The target is a bacterial cupin type-2 domain-containing protein.

Target sequence: MQQAFWLLGTHVQILADHKDTSGRYDLIEGTFLPNVATPLHRHTTYSEQLYVLEGEFMVHTESGVVVLKPCDSYYIPQGTAHAVVSGPAGARGLVVASPSGFARLIQEAGTPAESSSVPPTTPPNMEAFGRASQEIGDELVGPPPAVG

Starting minibinder: GEKEREEREEIIMKQIISQINIQYALVENYDILKIPGLSLELARSNVETMIDGADLSDKRKKEAYKLLEERVAESEKKIAAIKAAQ

Here is the predicted structure of the unmutated complex.
Amino acid sequence: MQQAFWLLGTHVQILADHKDTSGRYDLIEGTFLPNVATPLHRHTTYSEQLYVLEGEFMVHTESGVVVLKPCDSYYIPQGTAHAVVSGPAGARGLVVASPSGFARLIQEAGTPAESSSVPPTTPPNMEAFGRASQEIGDELVGPPPAVG
Amino acid sequence: GEKEREEREEIIMKQIISQINIQYALVENYDILKIPGLSLELARSNVETMIDGADLSDKRKKEAYKLLEERVAESEKKIAAIKAAQ
């Protein structure tokens, strides 16, 4: 029913997409393994609202680092460069991506998941990721932050 | 007991292998991704931090470091080849 994927080492489950919301948003549940960082990136076509369920997320922006704990919420405006880092126990949270678009990146570039703890051990398809990112206007603008 | 711990460690090893693949795919695919400031040293440091902090036996950590060293060597060759072709 609900689809789950591994996208660049993060487990993501699509809880609602454009078909559910008439394109207004996607609702995604993301699970980061311990001490994992995304590249620094921005979303040129949508904003994100992050809500933490378990563990800790560190959100890196030009303004510094904000630590998010369970039940914390954080808004990332469209176009804002950011990176997300999980704490030593990992992290799990919800993302509202508005308008809808992020779910399509996940479906096009992700690997279907059967487990939230056992990621693929095959190399990621970086050409598919690059094409899907370009289609939705996502940009990678810097390396992952150092973890630890 | 022992069987459960070994199964857990195998999952953690797969998580490390996944991160090795991802960190080095970011570096190796510069022409597609165009990520400014990415380096082999940063990729290595991030994976080393993950291995050092993992709930693994010393034997498994040595295995993980061996996999990392093999991937670093492979990535150095790939990047050198890409630069030579430019």

All structures and effects on binding described here are computed, not measured.

## Round 1: K14M, A25I

Problem: In binder helix 1, K14 rests against target V118 and T121, and A25 against target P124 and M126. Is the K14M/A25I variant predicted to bind less or more avidly than the starting design, our first baseline?

Solution: Far less avidly, by prediction. The variant cannot be placed reliably on the target, so no contacts explain the loss.

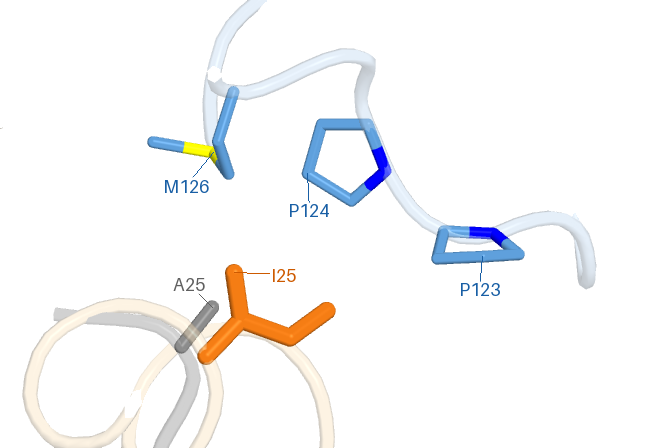
A25I beside target P123, P124 and M126, with the old side chain gray, the new one orange and target residues blue. The close-ups each come from a single predicted structure, whose polar contacts are dashed; the text counts only contacts that most of the models share.

## Round 2: N21S, L33M

Problem: In helix 1, N21 hydrogen-bonds to the target's T121 backbone and touches P123, while binder L33 meets target M126, F129 and L140. Is it true that N21S with L33M weakens predicted binding?

Solution: No, modelled binding is comparable, and the baseline stays. S21 only grazes the target, while M33 keeps leucine's partners and adds target G130. The lost hydrogen bond seems dispensable.

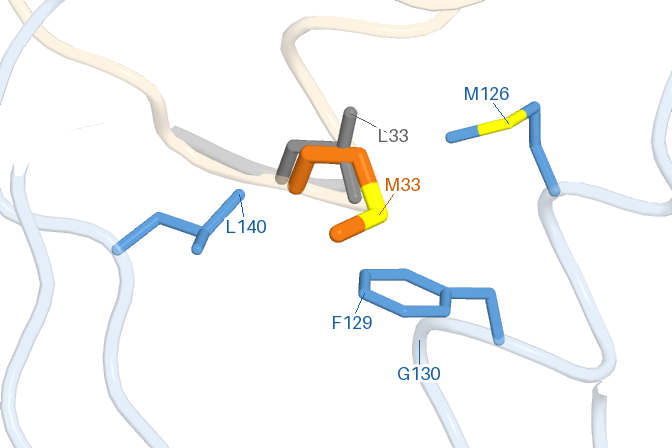
L33M with target M126, F129, G130 and L140.

## Round 3: Y30F, L38G

Problem: Y30 in helix 1 has no lasting target contact, and L38 in the binder's loop touches target P143. How do Y30F and L38G affect the bound state?

Solution: It is predicted to be stabilised, and both edits enter the baseline. F30 reaches target G142, while G38 lets go of P143. Removing the hydroxyl may help the ring settle, or glycine may relax the loop.

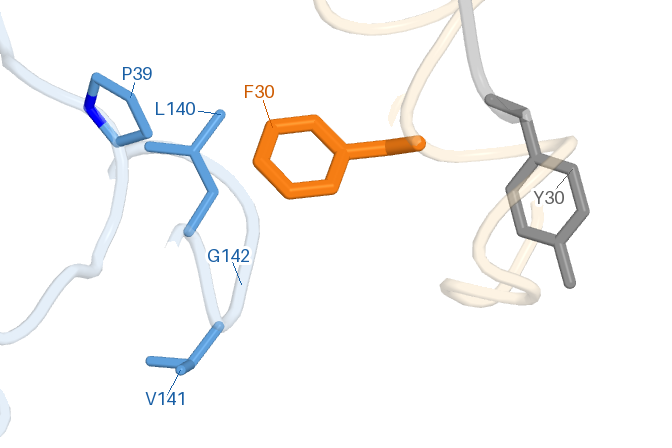
Y30F with target P39, L140, V141 and G142.

## Round 4: N21R, Q23F

Problem: Binder N21 engages target T121 and P123, while nearby Q23 brushes target A37 and P144. What would you expect from N21R with Q23F?

Solution: Expect weaker binding. R21 keeps the backbone bond but loses target P123, and F23 leans on target P144. Binder K14, I17 and S18 also lose contacts, suggesting that the added bulk shifts helix 1.

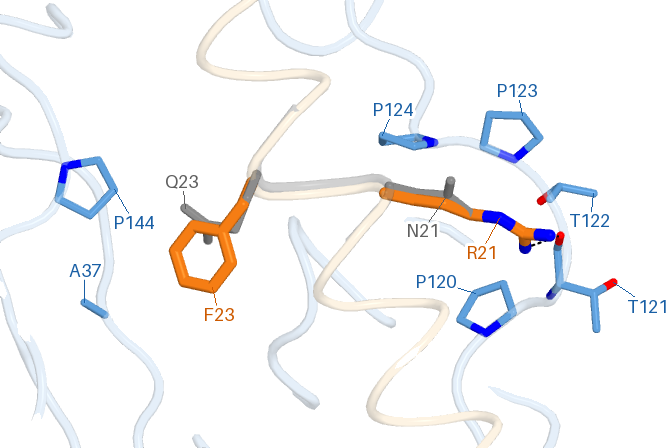
N21R and Q23F with target A37, P120 to P124, and P144.

## Round 5: I22Q, I35N

Problem: I22 in helix 1 lies against target L8 and P124, and binder loop residue I35 skims target G142. What is the impact of I22Q with I35N?

Solution: Computed binding strength decreases. Q22 keeps both neighbours, but binder N35 has no lasting contact. A polar amide probably suits the leucine and proline poorly, though the loop edit may share the blame.

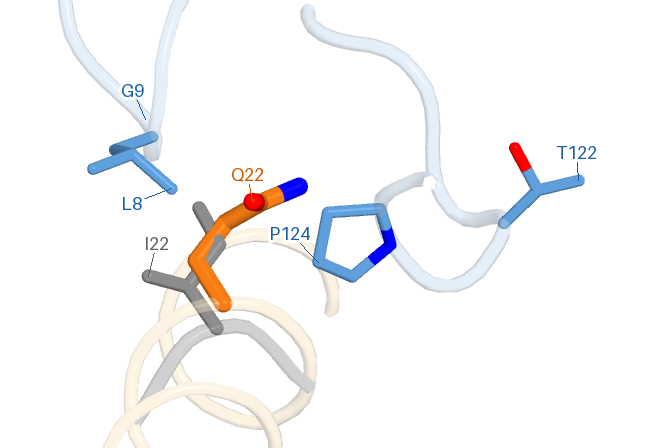
I22Q with target L8, G9, T122 and P124.

## Round 6: Q23D, A25F

Problem: Binder Q23 grazes target A37 and P144, and A25 sits against target P124 and M126. Is Q23D with A25F deleterious?

Solution: Yes, it is predicted to be. D23 loses contact, F25 gains no partners, and binder N21 leaves target P123. The ring may crowd a spot that alanine already fills.

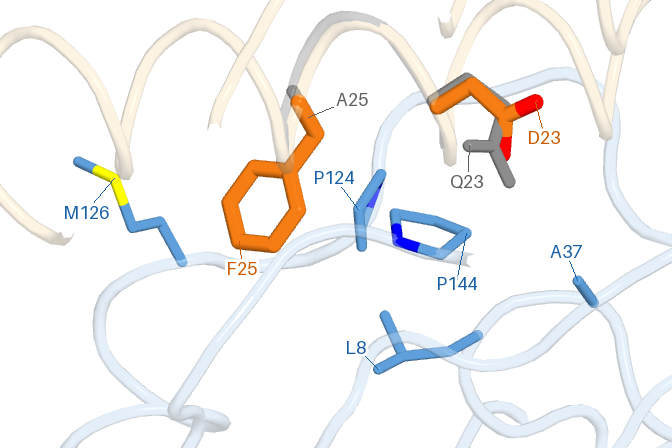
A25F and Q23D with target L8, A37, P124, M126 and P144.

## Round 7: K14V, Q15H, S18N, F30W

Problem: Along helix 1, K14 touches target T121, and F30 target G142. Q15 meets target L33 and P119 and hydrogen-bonds to the S117 backbone; S18 meets target P119 and bonds to the P120 backbone. Would the K14V/Q15H/S18N/F30W variant bind less or more avidly?

Solution: Less avidly, as modelled. V14 adds target P119 and N18 preserves serine's contacts, but W30 disengages. H15 leaves target P119 and moves its bond to P34, possibly loosening the hold on the target's proline-rich loop.

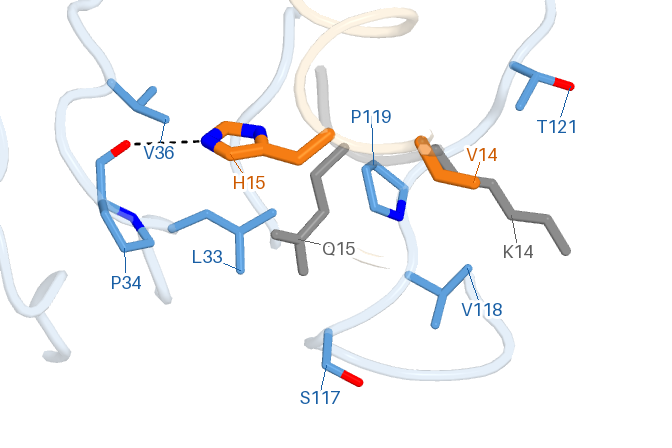
Q15H and K14V with target L33, P34, S117, P119 and T121.

## Round 8: I11M, Q15L, L42I, T49L

Problem: In helix 1, I11 covers target S117 and V118, and Q15 bridges target L33, S117 and P119. In helix 2, L42 meets target P145 and A146, and T49 target V147. Is it true that I11M, Q15L, L42I and T49L together give poorer predicted binding?

Solution: Yes, computed binding is poorer. M11 and L49 make only glancing contact, and I42 shifts to target P143. L15 keeps its packing but lacks an amide to bond with target S117. Several small losses probably add up.

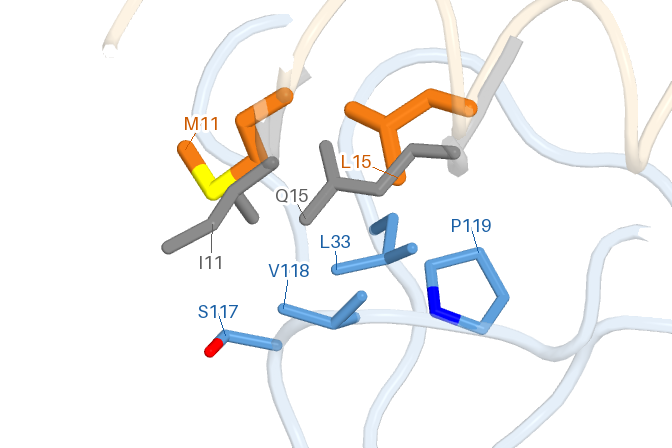
Q15L and I11M with target L33, S117, V118 and P119.

## Round 9: S18V, N46W

Problem: Binder S18 engages target P119 and P120. N46 in helix 2 touches target A146 and V147 and bonds to the P145 and V147 backbones. How would you characterise the impact of S18V with N46W?

Solution: The modelled bound state is destabilised. V18 trades its hydrogen bond for contact with target T121. W46 spreads over target N35, A37, V85, P144 and V147 but keeps only the P145 bond. Extra packing apparently cannot replace the fit of the small polar residues.

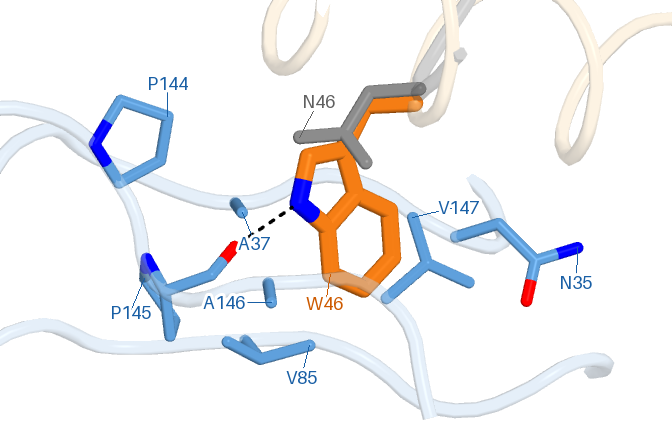
N46W with target N35, A37, V85 and P144 to V147.

## Round 10: N21Q, S39A

Problem: Binder N21 holds target T121 and P123, while S39 in the binder's loop has no regular partner. What would you expect from N21Q with S39A?

Solution: Expect roughly unchanged binding, so the baseline stands. Q21 touches target T122 and P123 without the T121 bond, and A39 stays clear. Again, that bond looks optional.

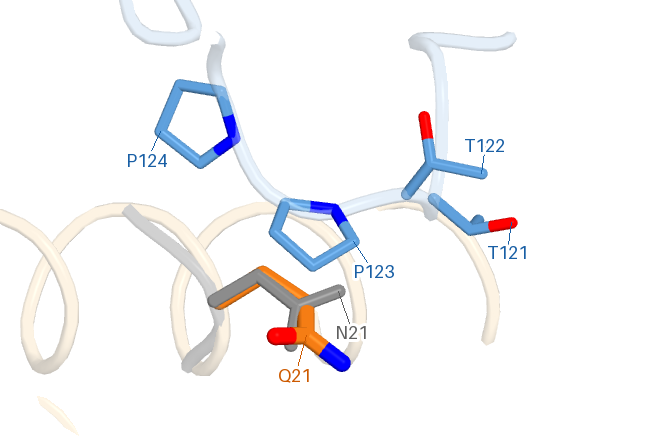
N21Q with target T121 to P124.

## Round 11: D31H, M50I

Problem: D31 in helix 1 makes no lasting contact, and M50 in helix 2 just reaches target P34. What do D31H and M50I do to predicted binding strength?

Solution: Predicted strength increases, and both edits join the baseline. I50 settles against target N35, perhaps because its compact, branched shape fits better. H31 remains out of contact, though removing a negative charge could also help.

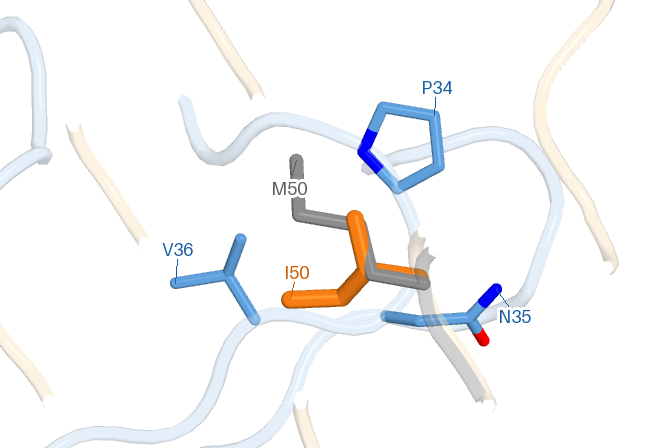
M50I with target P34, N35 and V36.

## Round 12: K14M, Q15Y, Q23I, N29Y

Problem: On helix 1, K14 touches target T121, Q15 bridges target L33, S117 and P119, Q23 skims target A37 and P144, and N29 meets target M126. Is combining K14M, Q15Y, Q23I and N29Y deleterious?

Solution: Yes, predicted binding falls sharply. M14 adds target V118 and Y29 adds target L140, but I23 loses contact. Y15 abandons target S117 and P119 and bonds to P34, as histidine does, which may account for part of the drop.

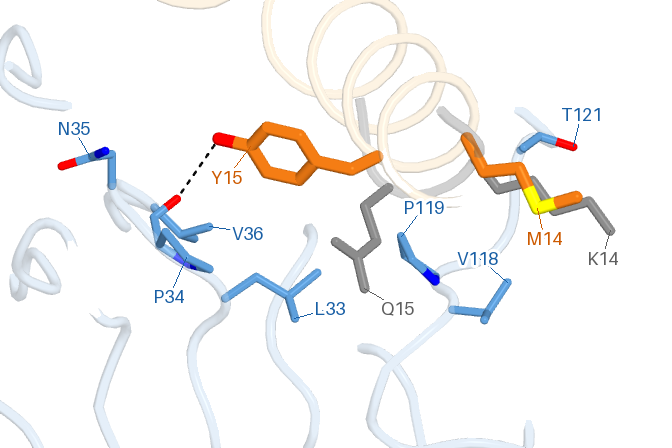
Q15Y and K14M with target L33 to V36, V118, P119 and T121.

## Round 13: S18V, I50E

Problem: Binder S18 engages target P119 and P120, and I50 rests on target N35. Would the S18V/I50E variant bind less or more avidly than the baseline?

Solution: Far less avidly, according to prediction. V18 touches target P119 and T121 without bonding to P120, and both E50 and binder T49 part from target N35. A charge at position 50 probably compounds any cost of valine.

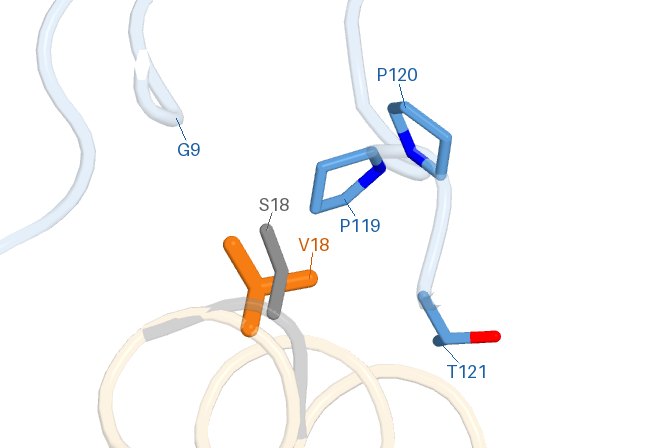
S18V with target G9, P119, P120 and T121.

## Round 14: K14L, I22A

Problem: Binder K14 contacts target T121, and I22 contacts target L8 and P124. Is it true that K14L with I22A lowers predicted affinity?

Solution: No, computed affinity is comparable, and the baseline is kept. L14 brushes target V118 and P119, and A22 retains target L8. Binder S18 and N21 lose their hydrogen bonds, but Q19 gains one to target G9 and L26 reaches target L8, which may compensate.

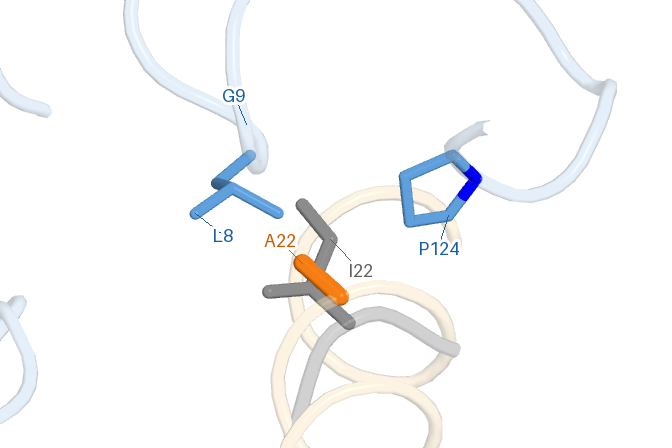
I22A with target L8, G9 and P124.

## Round 15: G37W, G38I

Problem: Binder loop residues G37 and G38 lightly touch target P143. How do G37W and G38I affect the bound state?

Solution: It is predicted to be destabilised. W37 covers target L140 to P143, and I38 meets target P143 and P144, yet binder F30, L42 and N46 each lose a contact. A bulkier, stiffer loop may displace them.

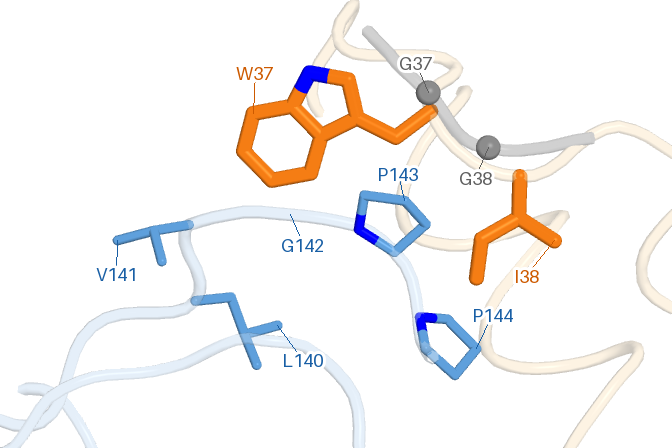
G37W and G38I with target L140 to P144.

## Round 16: I17Y, A25Y

Problem: In helix 1, I17 leans on target T121, and A25 on target P124 and M126. What would you expect from I17Y with A25Y?

Solution: Expect binding to weaken. Y17 loses contact, Y25 shifts to target P123 and P124, and binder S18 and N21 lose their hydrogen bonds. The rings may lift the helix off the target loop.

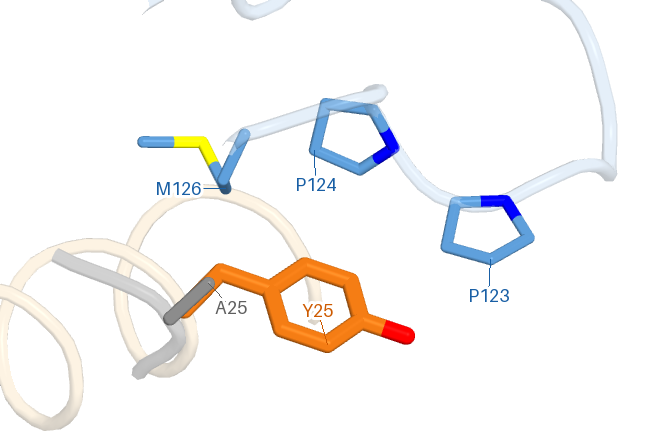
A25Y with target P123, P124 and M126.

## Round 17: Q23H, F30L, G53A, E69D

Problem: Binder Q23 grazes target A37 and P144, and F30 now covers target L140, G142 and P143. G53 in helix 2 and E69 in helix 3 lack lasting contacts. What is the impact of Q23H, F30L, G53A and E69D?

Solution: Modelled binding strength increases, and all four edits are kept. H23 rests on target P144, L30 retains phenylalanine's partners, A53 brushes target N35, and D69 stays clear. Alanine may steady helix 2 and histidine may suit the proline, but no edit is tested alone, and F23 reaches the same proline in an unfavoured variant.

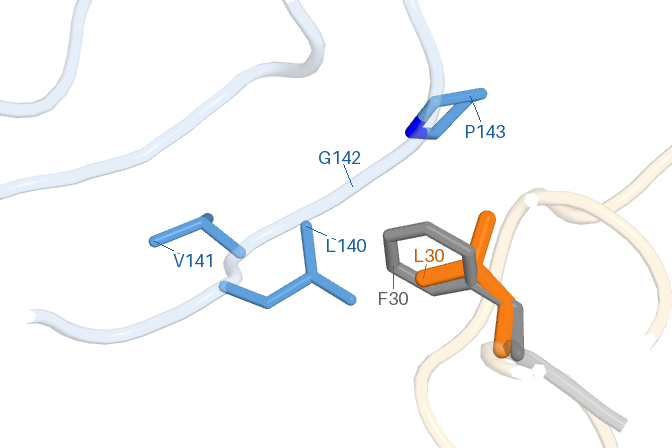
F30L with target L140 to P143.

## The resulting design

The best design carries the edits of rounds 3, 11 and 17. It has a confidently modelled interface and is predicted to bind far better than the start.

Final sequence: GEKEREEREEIIMKQIISQINIHYALVENLHILKIPGGSLELARSNVETIIDAADLSDKRKKEAYKLLDERVAESEKKIAAIKAAQ

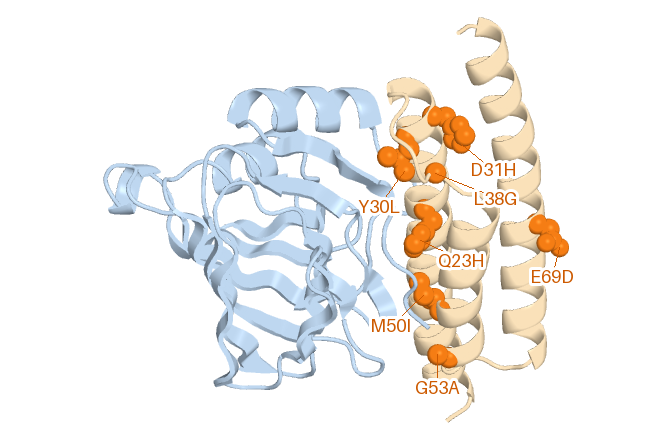
The final complex, with the target pale blue, the binder pale orange and side chains that differ from the start as orange spheres.

## What does this target want?

Because edits always come in groups, these preferences are inferences. Against the target's proline-rich loops, the predictions favor modest polar side chains that bond to exposed backbone: binder Q15 to target S117, N46 to target P145 and V147, and S18 to target P120, although that last bond can be lost without a net predicted cost. Binder position 21 tolerates serine or glutamine.

They also favor compact nonpolar packing: binder A25 against target P124 and M126, isoleucine or alanine at 22 against target L8, L30 against target L140, G142 and P143, and I50 against target N35. Histidine at 23 fits beside target P144.

The predictions disfavor enlarging binder A25, replacing Q15, filling the glycine loop with bulky residues, or placing glutamine at 22 or glutamate at 50. Tryptophans at 37 and 46 touch much more of the target, yet both belong to designs with weaker predicted binding.